Side-chain changes in a minibinder against a FeoC domain protein

The site on this target, an HTH-type FeoC domain-containing transcriptional regulator from Alteromonadaceae, mixes nonpolar side chains with polar and positively charged ones, mostly on helices. A binder must cover the nonpolar surface while leaving each polar group either a partner or access to water.

Target sequence: MILQALKSYIEENPGVLLNQVAKHFSLSDDAALAMLQPWVKRHKLRVVKLGSCNKGCGCSASEEQWQLYWQNDNSIGVTC

Starting minibinder, 81 residues: SRADRYFMMVVALARAMGAAELILAFVLAIREHTRGRSARERIRMARELMEELLREDEFSPRDRRHLEAILRMFRRLDANQ

In silico complex, binder last:
Amino acid sequence: MILQALKSYIEENPGVLLNQVAKHFSLSDDAALAMLQPWVKRHKLRVVKLGSCNKGCGCSASEEQWQLYWQNDNSIGVTC
Amino acid sequence: SRADRYFMMVVALARAMGAAELILAFVLAIREHTRGRSARERIRMARELMEELLREDEFSPRDRRHLEAILRMFRRLDANQ
Repeated sequence: MILQALKSYIEENPGVLLNQVAKHFSLSDDAALAMLQPWVKRHKLRVVKLGSCNKGCGCSASEEQWQLYWQNDNSIGVTC
Repeated sequence: SRADRYFMMVVALARAMGAAELILAFVLAIREHTRGRSARERIRMARELMEELLREDEFSPRDRRHLEAILRMFRRLDANQ
């Protein structure tokens, strides 16, 4: 199913961008994110924002990129 | 399409019962994911995806009730195909 396919894809491609996942599965970025949110909420999927704003620019949020990492250990340690 | 009318009906009913925006977005994501398939196939896939979601994650009791209500809607639609 699509949920299992999303999981497998991210597990095989650590650090993959959200928009790459969306394109691979023919989803909008919003749809892909919605399908991934249950795992984010349970801390099974880590979302890392890639968007640097150098000093002196107005950052546009419309081109934000998000890297995805599957958290496949059951470690409880919180080391941020 | 007939399936699109069903999806929008489900979204409207879920919104009326007060479902969280995440739940509404998930239903709309299923609608988008299943585009191009027959209406029967899209409804079946929606039912299967809702069942998969309820198995793979924990939800608050309120959110779980909403998801189960949505699953029942898709089960009824699937049975009538």

All structures and all effects on binding described here come from computation, not experiment. Each mutant is made from and compared with the template, meaning the best design so far. Target residues are marked as such, and all others belong to the binder.

(1) p.Ala29Asp + p.Glu52Tyr ranks lower than the starting design, which remains the template. Ala29, on helix 2, lies against target Ala31 and Met35. Glu52, on helix 3, touches target Met1 and Leu3 and hydrogen-bonds to the backbone of target Gln4. The mutant cannot be placed reliably on the target. A charge on nonpolar surface or a lost hydrogen bond could each be responsible.

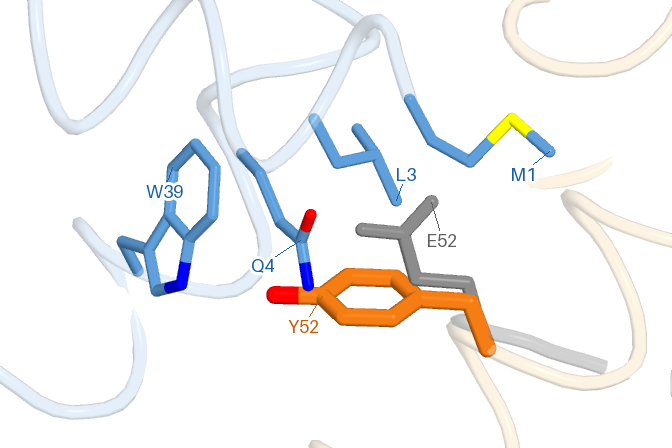
Close-up of p.Glu52Tyr laid onto the template's pose, with the old side chain gray, the new one orange, and target Met1, Leu3, Gln4 and Trp39 blue. Each close-up shows one of several predicted models, with close polar atoms joined by dashes; a bond that most other predictions lack is treated as absent in the text.

(2) p.Leu53Val + p.Glu56Ile is predicted to be tolerated, without gain, and is not kept. Leu53, on helix 3, spans target Leu3 and Pro38, whereas the shorter valine reaches only the former. Loop residue 56 goes from grazing target Gln4 and Trp39 to resting on target Leu3, which may offset that loss.

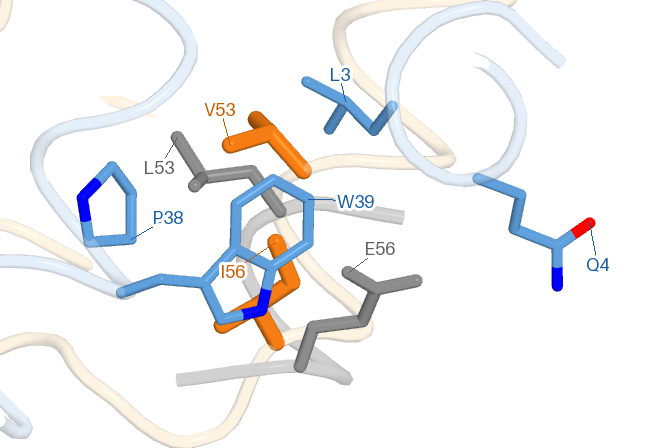
The changes p.Leu53Val + p.Glu56Ile, with target Leu3, Gln4, Pro38 and Trp39.

(3) p.His33Tyr + p.His66Ile ranks about level with the template, which stays. At position 33 on helix 2, tyrosine meets target Ile2, Leu27 and Met35 as histidine does, suggesting that either flat ring suits this nonpolar patch. Residue 66, on helix 4, has no lasting target contact in either form.

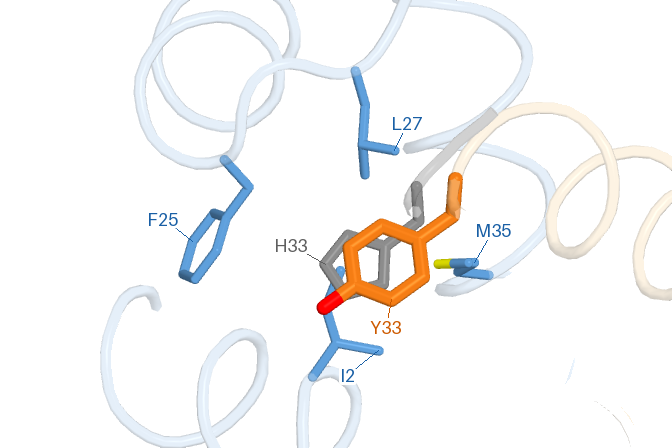
The change p.His33Tyr, with target Ile2, Phe25, Leu27 and Met35.

(4) The calculation is about neutral on p.Asp57Lys + p.Glu58Met, and neither loop change is kept. Residue 57 stays clear of the target. Glu58 forms a salt bridge with target Arg42, which methionine trades for packing against target Pro38, Trp39 and Arg42. The ion pair therefore appears replaceable.

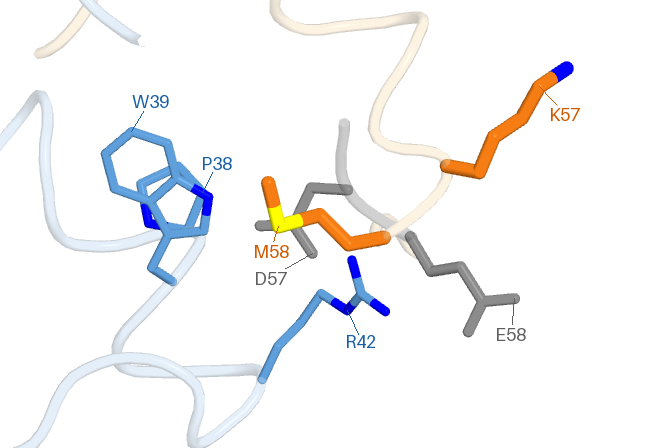
The changes p.Asp57Lys + p.Glu58Met, with target Pro38, Trp39 and Arg42.

(5) p.Leu22Trp ranks far higher and becomes the template. Leucine at this helix 2 position reaches only target Gln37, while tryptophan extends over target Pro38 and Lys41 as well. Its broad indole ring probably buries more surface, since a proline ring and the hydrocarbon stem of lysine both pair well with aromatic faces. Leu49 also gains contact with target Leu3.

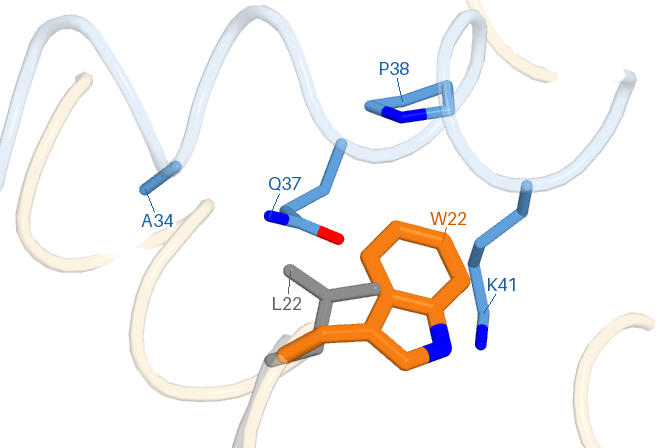
The change p.Leu22Trp, with target Ala34, Gln37, Pro38 and Lys41.

(6) p.Ala29Trp is predicted to be severely damaging and is discarded. The alanine methyl group fits against target Ala31 and Met35, and with tryptophan no trustworthy model of the complex emerges. The likely reason is that binder and target helices approach too closely here to admit a large ring.

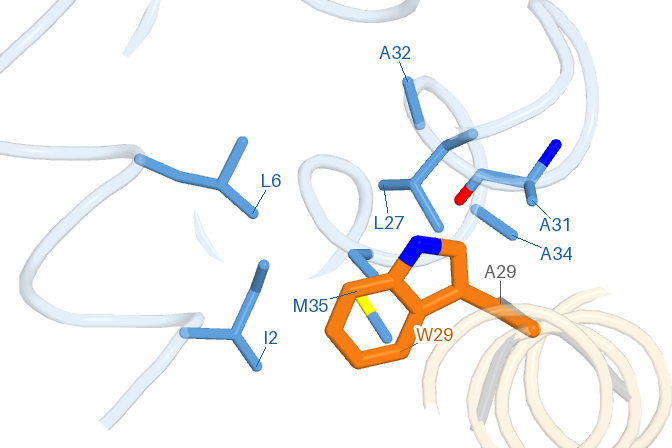
The change p.Ala29Trp laid onto the template's pose, with target Ile2, Leu6, Leu27, Ala31, Ala32, Ala34 and Met35.

(7) p.Glu32Lys + p.Arg55Glu is disfavored by the calculation, so the template stands. Glu32, on helix 2, hydrogen-bonds to the side chain and backbone of target Ser28. Lysine, which cannot accept such bonds, instead forms a salt bridge with target Asp30 and touches target Ala31. This seems a poor exchange, although an effect of residue 55, on helix 3 and without steady target contact, cannot be excluded.

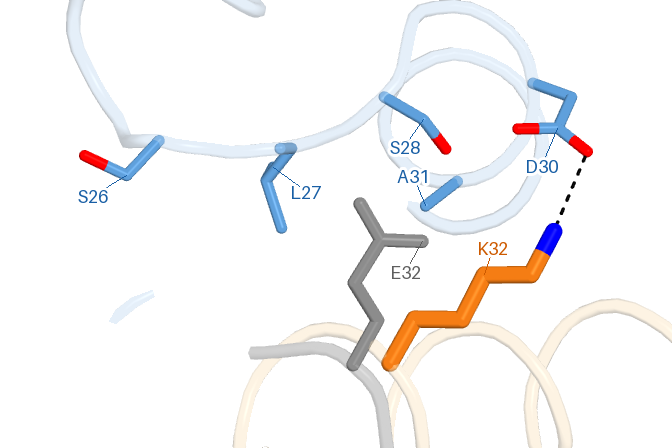
The change p.Glu32Lys, with target Ser26, Leu27, Ser28, Asp30 and Ala31.

(8) p.His33Tyr alone is predicted to be tolerated, but brings no advantage and is not adopted. Both rings cover target Ile2, Leu27 and Met35, and Glu48 picks up a contact with target Met1. The extra size and hydroxyl group of tyrosine apparently add little.

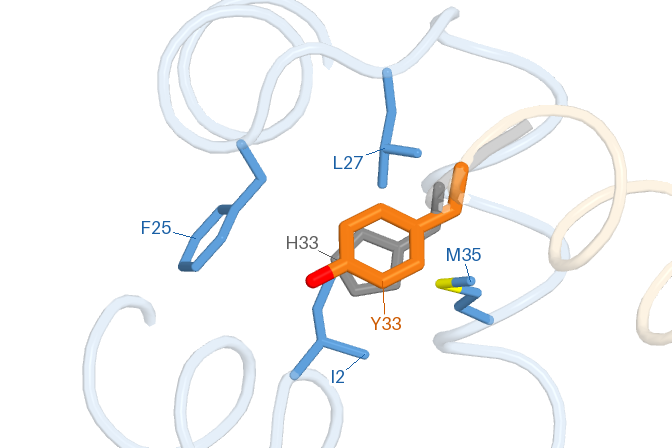
The change p.His33Tyr beside target Ile2, Phe25, Leu27 and Met35.

(9) p.Leu49Thr + p.Arg76Glu is favored by the calculation, and both changes join Trp22 in the template. On helix 3, Leu49 touches target Ile2 and Leu3, while the smaller threonine retains only the former. Residue 76, on helix 4, holds no steady contact before or after. The contacts do not explain the gain, and neither change can be credited alone.

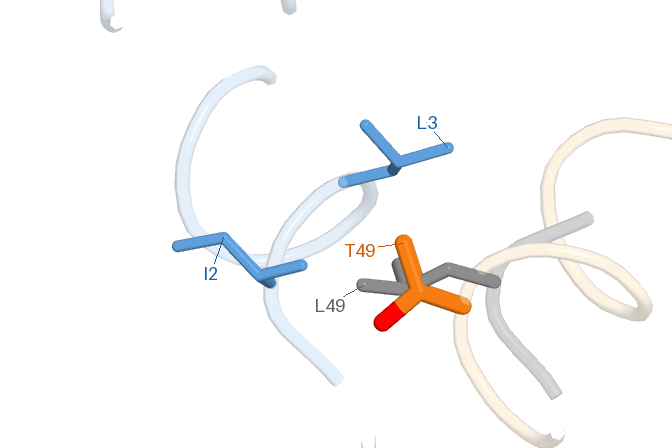
The change p.Leu49Thr, with target Ile2 and Leu3.

(10) p.Leu53Glu ranks far lower and is dropped. Leucine sits against target Leu3 and Pro38, whereas the mutant has no dependable bound arrangement. A carboxylate here would presumably have to shed water against hydrocarbon that offers nothing in return.

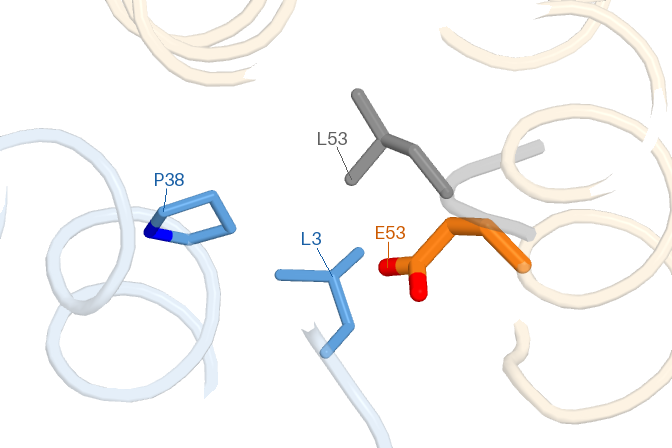
The change p.Leu53Glu, with target Leu3 and Pro38.

(11) With p.Glu58Thr the ranking hardly moves, and the template is retained. Threonine, like glutamate, lies against target Arg42 and hydrogen-bonds to it through the binder's backbone. A main-chain bond needs no particular side chain, which may be why the charge is dispensable.

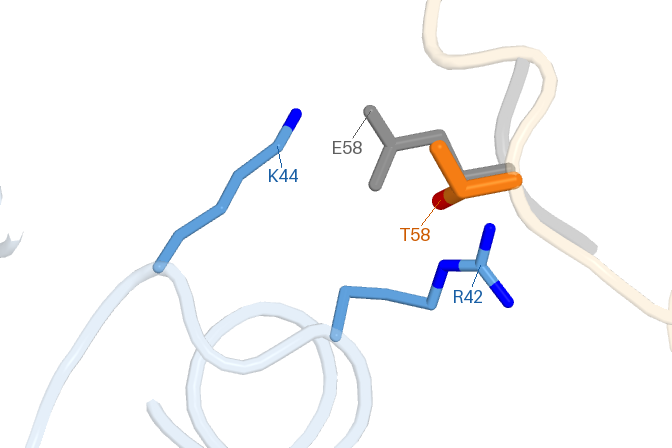
The change p.Glu58Thr, with target Arg42 and Lys44.

(12) p.Trp22Tyr + p.Leu53Gln is predicted to be damaging and is not kept. Tyrosine preserves contact with target Pro38 and Lys41. Glutamine still meets target Leu3 and Pro38 and adds a hydrogen bond to target Arg42. However, Glu58 loses its backbone bond to that arginine, and Glu32 its packing against target Ser28. The smaller ring, the polar amide on nonpolar surface, or both may be at fault.

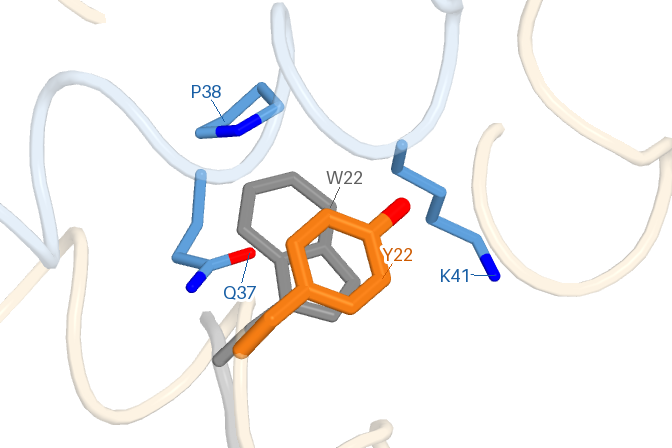
The change p.Trp22Tyr, with target Gln37, Pro38 and Lys41.

(13) The calculation strongly disfavors p.Glu32Tyr + p.His33Ile, leaving the template in place. Tyr32 leans on target Leu27 and lacks the hydrogen bonds to target Ser28. Ile33 keeps target Ile2 and Leu27 but misses target Met35. Elsewhere, Thr49 leaves target Ile2, and Glu52 gains a bond to the backbone of target Met1. Loss of the serine bonds, shared with mutant 7, is a plausible contributor.

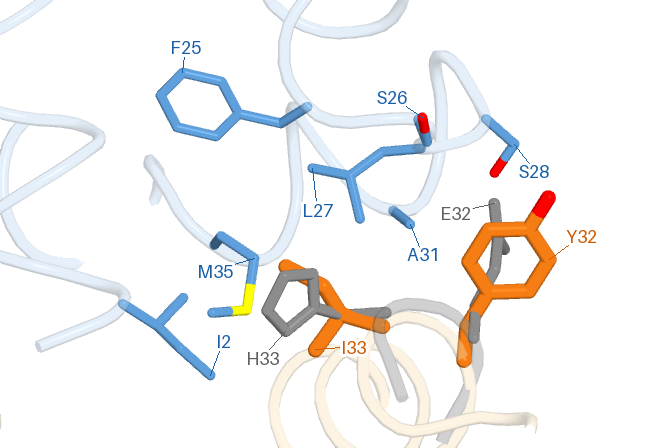
The changes p.Glu32Tyr + p.His33Ile, with target Ile2, Phe25, Ser26, Leu27, Ser28, Ala31 and Met35.

(14) p.His33Tyr + p.Glu58Gly ranks alongside the template and does not replace it. Tyr33 now reaches only target Ile2, Gly58 scarcely meets target Arg42, and Glu32 loses its packing against target Ser28. In possible compensation, Phe26 gains target Pro38, and Glu56 settles against target Arg42 in a salt bridge.

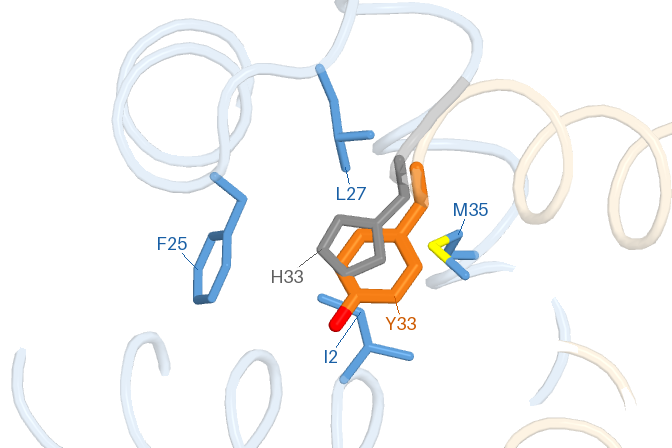
The change p.His33Tyr near target Ile2, Phe25, Leu27 and Met35.

(15) p.Glu52Met + p.Glu58Trp ranks far lower and is set aside. Glu52 hydrogen-bonds to the backbone of target Leu3 and Gln4 at the start of a helix, where free amide groups suit a carboxylate. Methionine touches target Met1, Leu3 and Gln4 without those bonds. Trp58 adds target Pro38 but loses the backbone bond to target Arg42. Phe26 and Glu32 gain packing, while His33 and Thr49 lose some. Added packing seemingly cannot replace the hydrogen bonds, though the two changes are not separated.

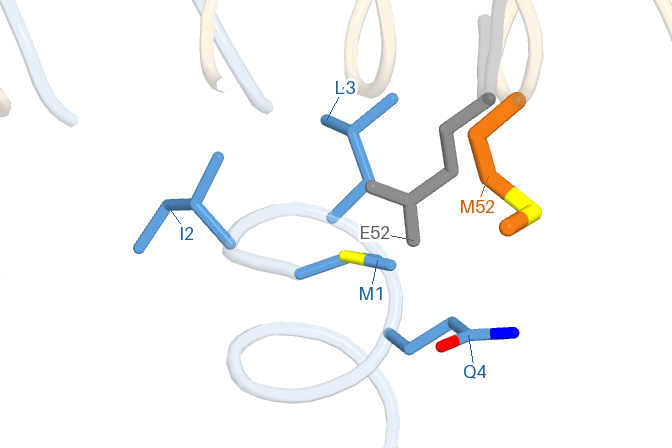
The change p.Glu52Met, with target Met1, Ile2, Leu3 and Gln4.

(16) p.Ala25Pro + p.Glu58Gly is predicted to be advantageous, and both changes enter the template. Residue 25, on helix 2, only brushes target Ala34 in either form, and Gly58 largely releases target Arg42. Glu56 now lies against target Trp39 and Arg42, and Phe26 reaches target Pro38, while Glu32 and His33 lose packing against target Ser28 and Leu27, respectively. Proline restricts the backbone and glycine loosens it, so the pair may reseat neighboring residues. Glycine brings no gain in mutant 14, but proline is never tested alone.

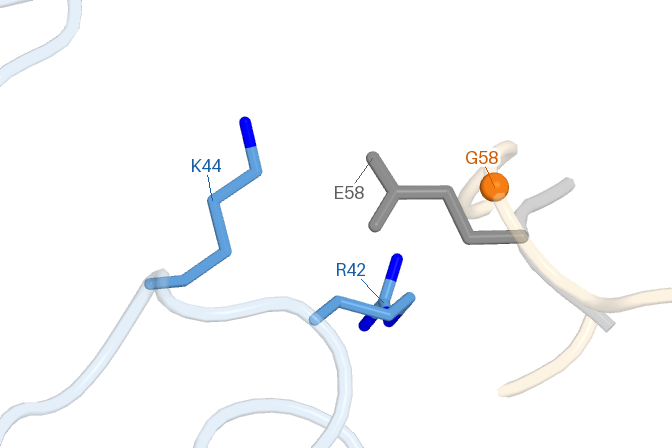
The change p.Glu58Gly, with target Arg42 and Lys44.

(17) p.Glu52Asp + p.Leu53Phe is disfavored by the calculation and is not adopted. Aspartate keeps the charge but is one carbon shorter, and it merely skims target Met1, Leu3 and Gln4 without the backbone hydrogen bonds. Phenylalanine retains target Leu3 and Pro38. Trp22, His33 and Glu56 lose contact with target Gln37, Met35 and Trp39, respectively. Too little reach at 52 or too much bulk at 53 could account for this.

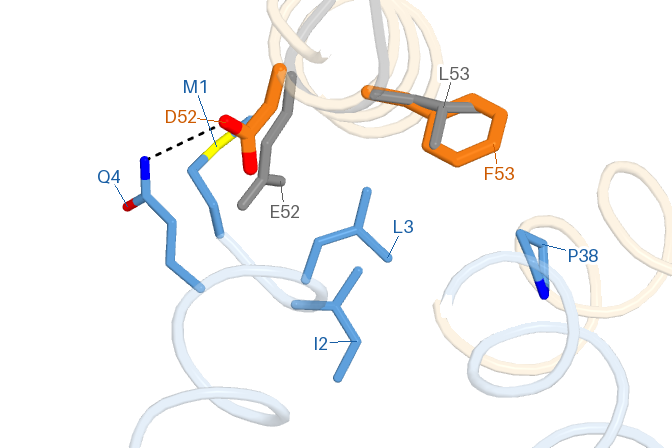
The changes p.Glu52Asp + p.Leu53Phe, with target Met1, Ile2, Leu3, Gln4 and Pro38.

The best design overall is mutant 16, which carries p.Leu22Trp + p.Ala25Pro + p.Leu49Thr + p.Glu58Gly + p.Arg76Glu. It ranks far higher than the starting design, and its interface is predicted with confidence.

Final sequence: SRADRYFMMVVALARAMGAAEWILPFVLAIREHTRGRSARERIRMARETMEELLREDGFSPRDRRHLEAILRMFRELDANQ

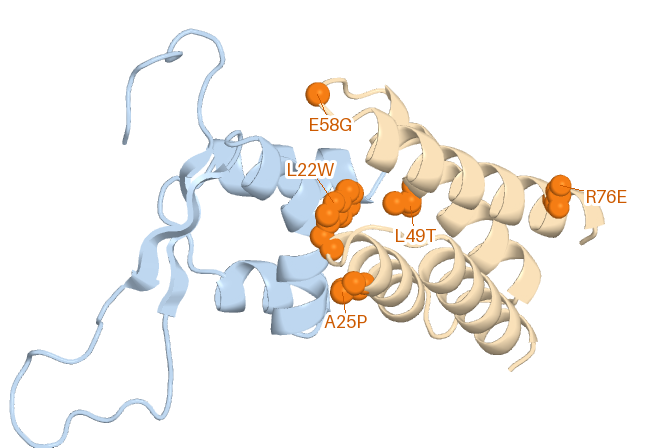
The whole final complex, with the target pale blue, the binder pale orange, and side chains that differ from the start as orange spheres.

Against this target, the predictions favor a closely fitted, largely nonpolar face on binder helices 2 and 3. Position 22 does best with tryptophan spread over target Gln37, Pro38 and Lys41. Position 29 favors a small alanine against target Ala31 and Met35, and position 53 an aliphatic side chain against target Leu3 and Pro38. Histidine and tyrosine serve about equally at 33, beside target Ile2. Phe26, Ile30 and Phe59 add to the modelled packing but are never varied.

The favored designs also keep glutamate at 32 for target Ser28 and at 52 for the backbone of target Leu3 and Gln4, although the evidence for both comes from paired changes. The loop facing target Arg42 is more permissive, accepting threonine or glycine at 58. Thr49 with Glu76, and Pro25 with Gly58, are supported only as pairs. The predictions argue most clearly against bulk at 29 and a negative charge at 53, and more tentatively against giving up the hydrogen bonds of Glu32 or Glu52 for extra packing or a new salt bridge.